Swaps in a minibinder against a MarR family regulator

The binder covered a largely helical surface of a DNA-binding MarR family transcriptional regulator from Paenibacillaceae. Stretches near both ends of the target chain formed this surface, mixing hydrophobic side chains with polar and charged ones.

Target sequence: MIRLDKGDLLSFMLSQQMTKFVVSYGKLLDPDLTAQQYLILQILSKTEQRNSSELAQELDVTLPAVTNLTNKLVRKGYLERRTSDTDRRSVNLSLTEQGREVEKRLLTKYKELTRHLWSQFTERELDLLVASYQKMLDALQKNPG

Starting binder, 63 residues: SESNQEELREILRLFNKLKNAMMEDVEQMYKKGKITKEEMEEQKNAIKRMFSAMMEILEKEFQ

Structure prediction before any mutation:
């Protein structure tokens, strides 16, 4: 079926756009980090850990690129690494307590930066938008492609 | 059906409203000097592509 395999593209585009808003409003939490590094913090806040291969797939980058992106996050104390018992080229990555705190501040900044955007809609309109996003996500997950 | 088409029409209107609001935010970031003109155009194009893809999926789901 044509045009049904767009879920990964949509998820990636939404994540990139929201991260660009945060970065564009002035490096609000740590100006030394890039948008992809903030995205890694977001992914790991929703899961207890990821191995580096899973992150590479989610970010559509190479395994060495994941290592390069996460080096600074580990050095800053936001992530910790543990070598995988099953794949020595893959490591398990998780947030530290400090990393979770930074991610919570990022979420707060997203809310502050987008408040005026959402305030343009009534509660009924927001309900319809949420329902429509859920319907779209369900359709995309049935055809992950 | 007629009810599905009325619902779809309202949803598409809301998505266009959201798209336009996001486009305005990107333009305001450029006017405030937070991004370059090239960055503004890149973000606007990404927003347009994202909404085009989302509307296409929604239209399919209401057939």
């Amino acid at each position: 079926m044509i045009r049904l395999d767009k879920g990964d593209l949509l998820s990636f585009m939404l994540s990139q756009q929201m991260t660009k808003f945060v970065v564009s409003y002035g490096k609000l939490l740590d100006p030394d980090l890039t948008a992809q590094q903030y995205l890694i913090l977001q992914i790991l806040s929703k899961t207890e850990q990821r191995n580096s291969s899973e992150l590479a797939q989610e970010l559509d980058v190479t395994l060495p690129a994941v290592t390069n992106l996460t080096n600074k996050l580990v050095r800053k104390g936001y992530l910790e690494r543990r070598t995988s018992d099953t794949d020595r080229r893959s490591v398990n990555l998780s947030l530290t307590e400090q990393g979770r705190e930074v991610e919570k501040r990022l979420l707060t900044k997203y809310k502050e930066l987008t408040r005026h955007l959402w305030s343009q809609f009534t509660e009924r309109e927001l309900d319809l938008l949420v329902a429509s996003y859920q319907k779209m996500l369900d359709a995309l997950q049935k055809n992950p492609g | 059906s007629e009810s599905n088409q009325e619902e779809l029409r309202e949803i598409l209107r809301l998505f266009n409203k959201l798209k336009n609001a996001m486009m305005e935010d990107v333009e305001q970031m450029y006017k405030k000097g937070k991004i370059t003109k090239e960055e503004m155009e890149e973000q606007k194009n990404a927003i347009k592509r994202m909404f085009s893809a989302m509307m296409e999926i929604l239209e399919k789901e209401f057939q």

All structures and binding outcomes here came from computation, not experiment. Each step made one or two swaps in the incumbent, the best design up to that point, and was compared with it. Swaps always refer to binder residues.

Step 1 was F15→Y in the binder's first helix, where the phenylalanine lay against target L129, S132 and Y133. In the prediction it seemed to help binding, and the variant became the incumbent. The tyrosine stayed on target L129 and S132 and added a hydrogen bond to the serine. That bond probably outweighed the loss of one between binder Q43 and target Q17.

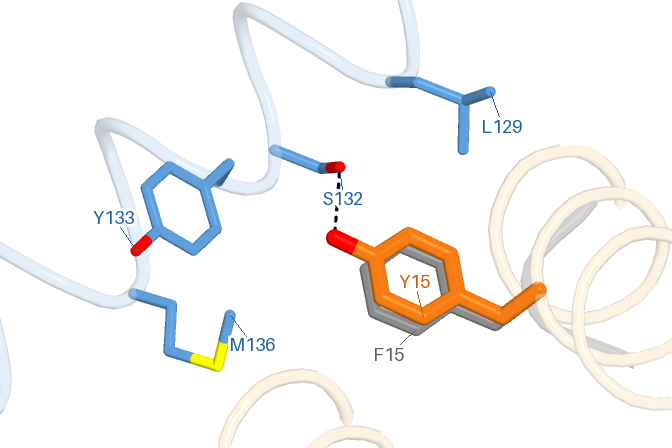
F15→Y, with the old side chain in gray, the new one in orange, and target L129, S132, Y133 and M136 in blue. Here and below, any dashes link polar atoms that lie close in one sampled model; the text counts only contacts that most of the models share.

Step 2 was L14→F + Y15→N. The leucine sat among target F121, E125, L128 and L129, and the tyrosine on target L129 and S132. What followed for predicted binding was severe impairment, and the pair was dropped. The binder could not be placed reliably. Crowding at position 14 or loss of the ring at 15 could have been responsible.

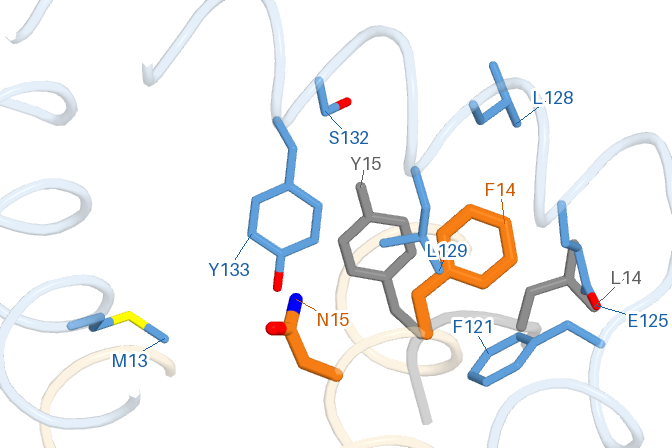
L14→F + Y15→N near target F121, E125, L128, L129, S132 and Y133.

Step 3, E61→I + F62→K, changed the end of the second helix. Both old residues touched target K135, and the glutamate also met target A139. The computed binding call was a loss, so the incumbent stayed. Isoleucine kept both neighbours, but lysine found no lasting partner. Removing an acid and adding a base near target K135 may have been unfavorable, as may losing the ring.

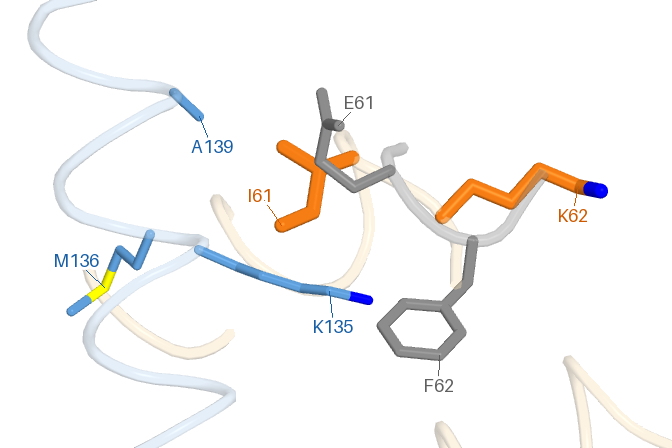
E61→I + F62→K beside target K135, M136 and A139.

Step 4 was A21→L + F62→Y. The alanine only grazed target L117 and Q120, while the phenylalanine rested on target K135. Modelled engagement improved, and both swaps were carried forward. Leucine reached target L117, Q120 and F121, and tyrosine kept the lysine contact. Filling spare room at position 21 was a plausible cause, though neither swap was tested alone.

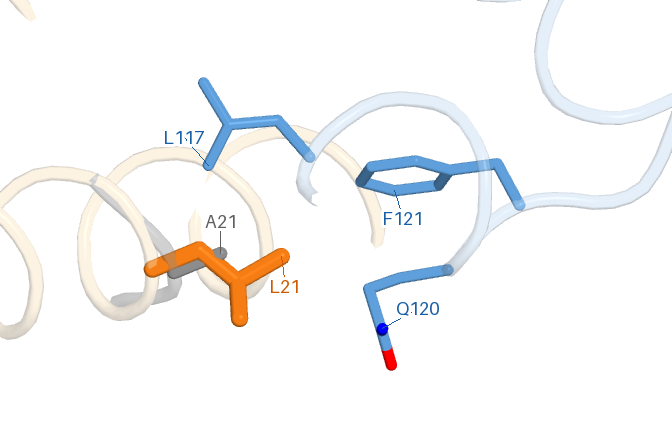
A21→L with target L117, Q120 and F121.

Step 5 was E7→L + Y15→W. The glutamate touched target L128, and the tyrosine met target L129 while hydrogen-bonding to target S132 and the Y133 backbone. The modelled complex appeared about as stable as the incumbent's, and neither swap was kept. Leucine hardly reached target L128. Tryptophan lay on target L129 and Y133 and still bonded to S132, suggesting that another ring with a hydrogen-bond donor could serve here.

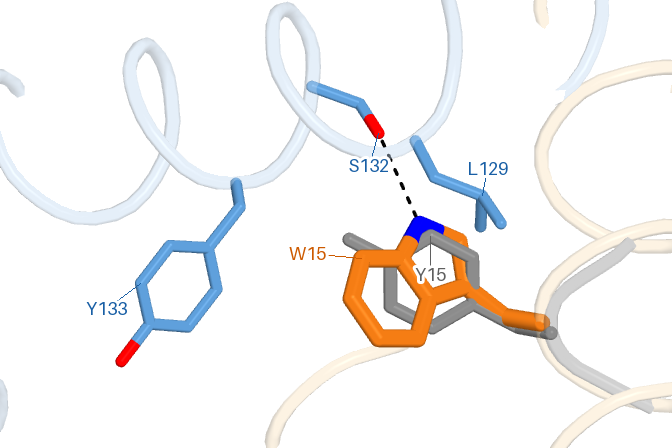
Y15→W with target L129, S132 and Y133.

Step 6 was M22→F + A46→E. The methionine brushed target Q17, M18, F21 and L117, and the alanine just reached target Q17. The variant was predicted to bind about the same and was set aside. Phenylalanine settled on target L117 and glutamate formed a salt bridge with target K20. Packing lost elsewhere, on target H116 and L14, may have cancelled these gains.

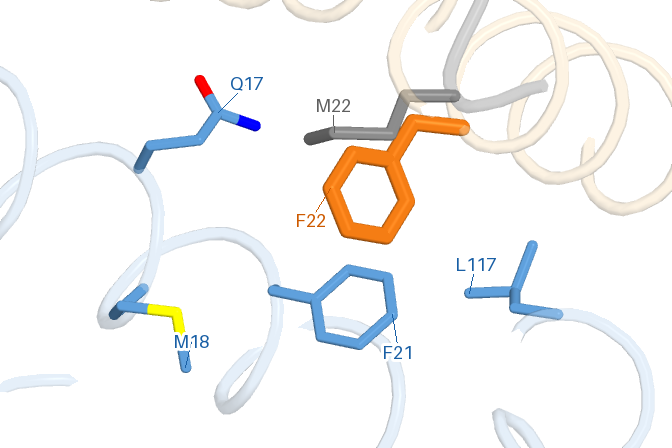
M22→F among target Q17, M18, F21 and L117.

Step 7, L14→S + I47→A, shortened the leucine touching target F121, E125, L128 and L129 and the isoleucine touching target Q17. It seemed binding-neutral in the prediction, and the incumbent stood. Serine retained only target L129, and alanine had no consistent contact. Other contacts perhaps compensated, since binder I11 met target L128 and binder K17 formed a salt bridge with target E125.

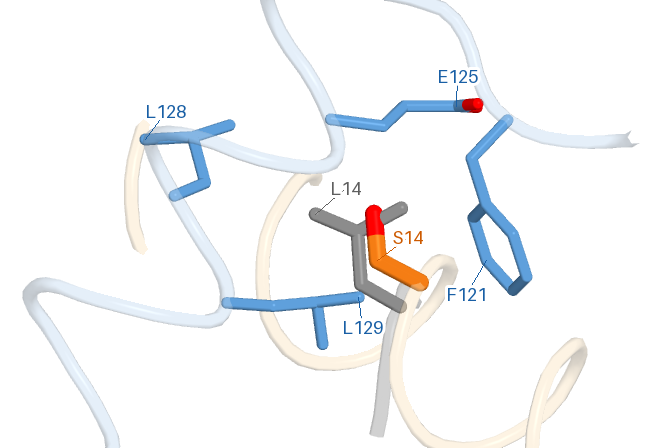
L14→S with target F121, E125, L128 and L129.

Step 8 was K32→M, at a lysine that only skimmed target Y25. No net effect on predicted binding followed, and the swap was not kept. Methionine made no persistent contact, so this position probably lay too far out on the rim to matter.

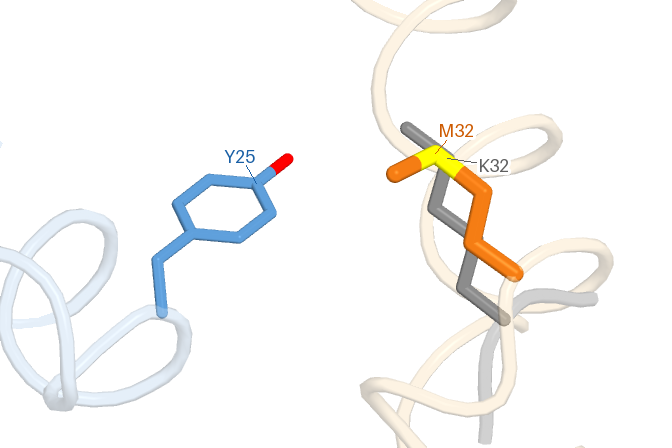
K32→M near target Y25.

Step 9 was E10→F + L14→G. The glutamate formed a salt bridge with target R124, touched target L128 and lay near the like-charged target E125. The leucine occupied its patch between target F121 and L129. The computed call was a large loss, and the pair was rejected. No dependable binding geometry emerged. Since serine had been tolerated at 14, glycine's tendency to loosen a helix or the change at 10 seemed likelier causes than lost leucine contacts alone.

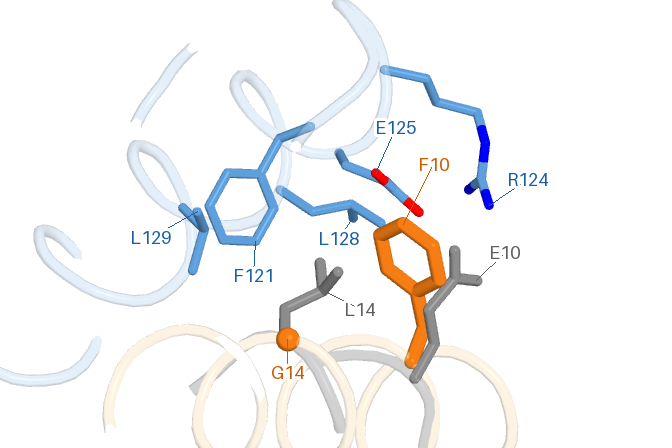
E10→F + L14→G laid onto the earlier design's pose, with target F121, R124, E125, L128 and L129.

Step 10 was L18→M + I47→F. The leucine pressed against target W118 and F121, and the isoleucine against target Q17. Predicted engagement was comparable to that of the incumbent, which was retained. Methionine contacted target L117 and W118, and phenylalanine target F21. Both apparently traded one contact for another of similar worth.

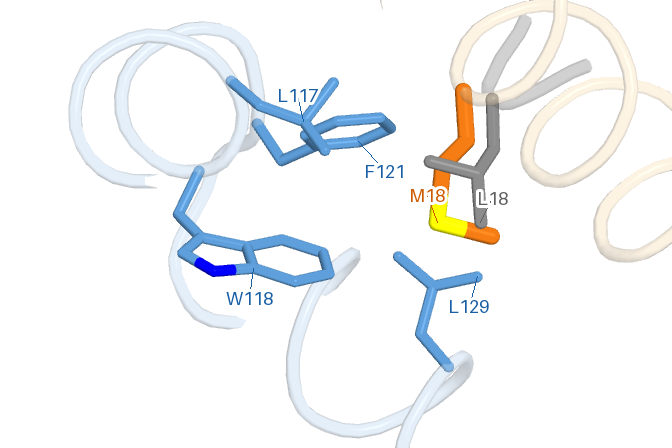
L18→M with target L117, W118, F121 and L129.

Step 11 was L14→Y + D25→L. The leucine touched target F121, E125, L128 and L129, while the aspartate lay by target F21 and hydrogen-bonded to target H116. The modelled complex appeared far less stable, and the swaps were discarded. The binder's placement was too uncertain to read contacts. As in step 2, a ring at 14 may have been too bulky, but each time a second swap confounded the result.

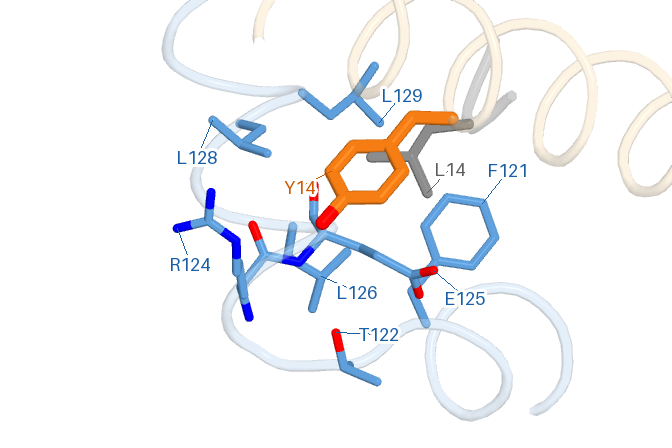
L14→Y near target F121, E125, L128 and L129.

Step 12 was M54→L + L58→H in the second helix. The methionine contacted target L14 and M136, and the leucine target S132. The variant was expected to bind much worse and was dropped. With no trustworthy arrangement of the complex, contacts could not explain this. A branched side chain at 54 or a polar ring at 58 might have fitted poorly.

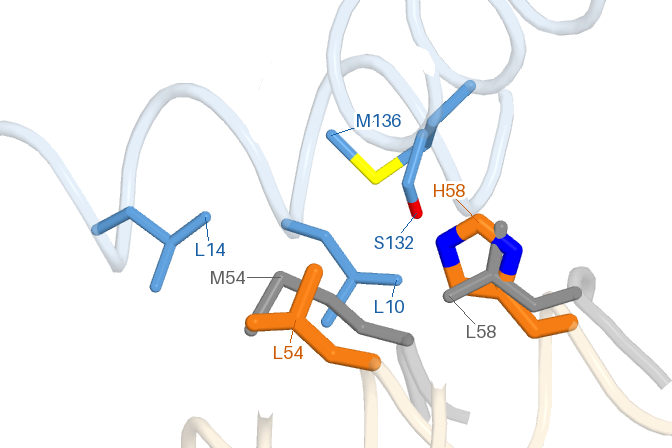
M54→L + L58→H with target L10, L14, S132 and M136.

Step 13 was D25→Q + M54→E, replacing the aspartate at target F21 and H116 and the methionine at target L14 and M136. It seemed to help predicted binding greatly, and the variant became the incumbent. Glutamine lay against target Y25 and hydrogen-bonded to it and to the backbone of target L113. Glutamate bonded to target Q17 and Y133 while still touching target M136. Binder M22 also settled onto target L14 and M18, though binder M50 left target L14. Long side chains with polar tips probably suited both sites because they could pack and hydrogen-bond at once, but their shares could not be separated.

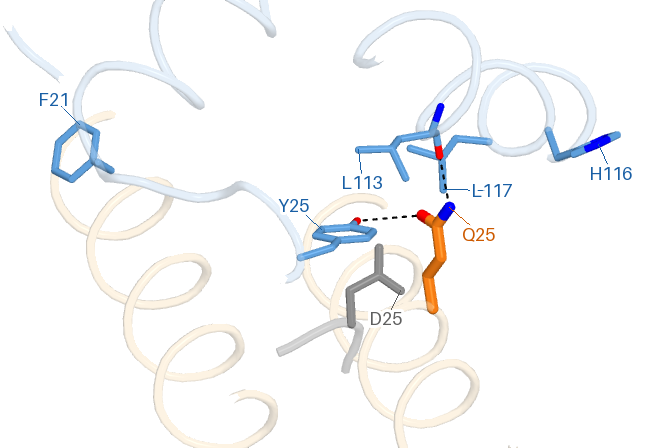
D25→Q with target F21, Y25, L113, H116 and L117.

Step 14 was M50→Q, at a methionine nestled against target Q17, M18 and F21. Predicted binding was heavily impaired, and the incumbent stayed. Glutamine kept only target Q17, and binder L18 and M22 lost some hydrophobic contacts. New polar contacts to target S24 and K27 did not make up the difference. An amide was probably a poor match for the nonpolar target M18 and F21.

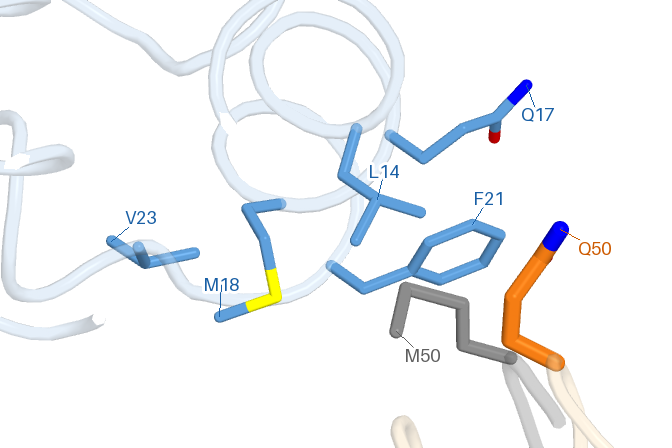
M50→Q among target L14, Q17, M18, F21 and V23.

Step 15 was L21→S + M22→L. The leucine covered target Q120 and F121, and the methionine spanned target L14, M18 and L117. The computed call was a large loss, so neither swap was kept. The model gave no convincing placement. Serine may have left target F121 uncovered, or leucine may have lacked methionine's flexible reach.

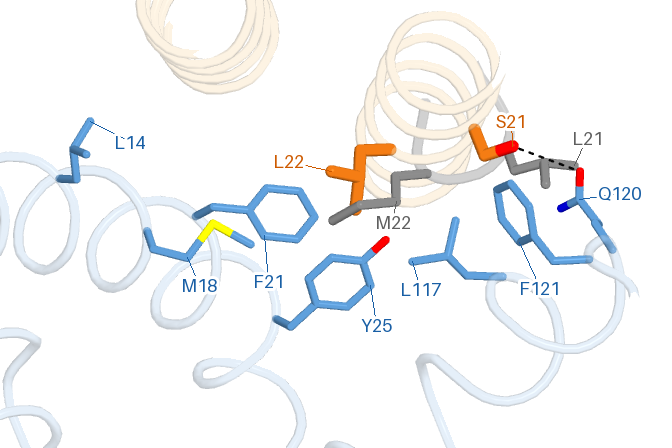
L21→S + M22→L near target L14, M18, L117, Q120 and F121.

Step 16 was L58→E, where the leucine rested on target S132 and M136. Modelled engagement was sharply reduced, and the swap was rejected. Glutamate hydrogen-bonded to target S132 but left M136, and the bonds from binder Y15 to the target Y133 backbone and from binder Q25 to target Y25 disappeared. Placing a charge at this partly hydrophobic site likely cost more than the new bond returned.

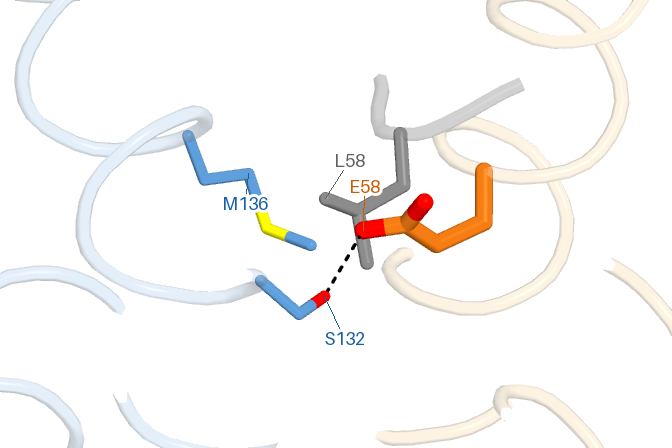
L58→E with target S132 and M136.

The best design overall came from step 13 and carried F15→Y + A21→L + D25→Q + M54→E + F62→Y. It was predicted to bind far better than the start, with a confidently modelled interface.

Final sequence: SESNQEELREILRLYNKLKNLMMEQVEQMYKKGKITKEEMEEQKNAIKRMFSAEMEILEKEYQ

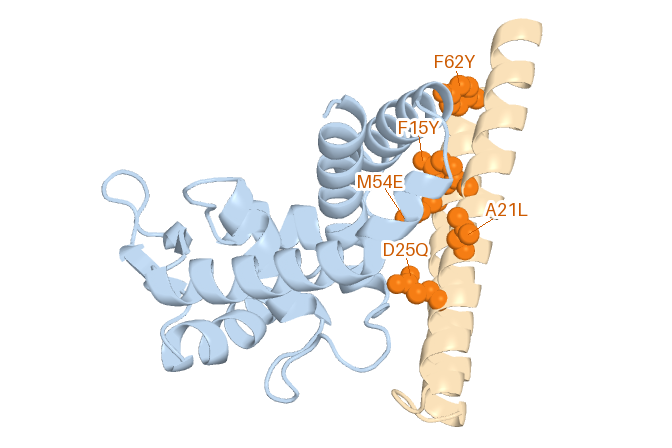
The whole final complex, with the target in pale blue, the binder in pale orange and side chains that differ from the start as orange spheres.

Against this target, the predictions favored a hydrophobic core with well-placed hydrogen bonds. On the first helix, binder L14, L18 and L21 surrounded target F121, while binder M22 bridged target L14, M18 and L117. Position 15 suited an aromatic ring able to bond to target S132, and tyrosine there was the only gain traced to a single swap. On the second helix, single swaps supported nonpolar side chains at 50, facing target M18 and F21, and at 58, facing target M136. Binder Q25 and E54 were favored together, as long polar residues reaching target Y25, Q17 and Y133, and an aromatic residue remained at 62 against target K135.

The predictions argued most directly against glutamine at 50 and glutamate at 58. Paired swaps also cautioned against aromatic residues or glycine at 14, asparagine at 15, serine at 21 with leucine at 22, and added positive charge near target K135. Extra polar contacts brought no predicted gain when they came with a broad loss of hydrophobic packing.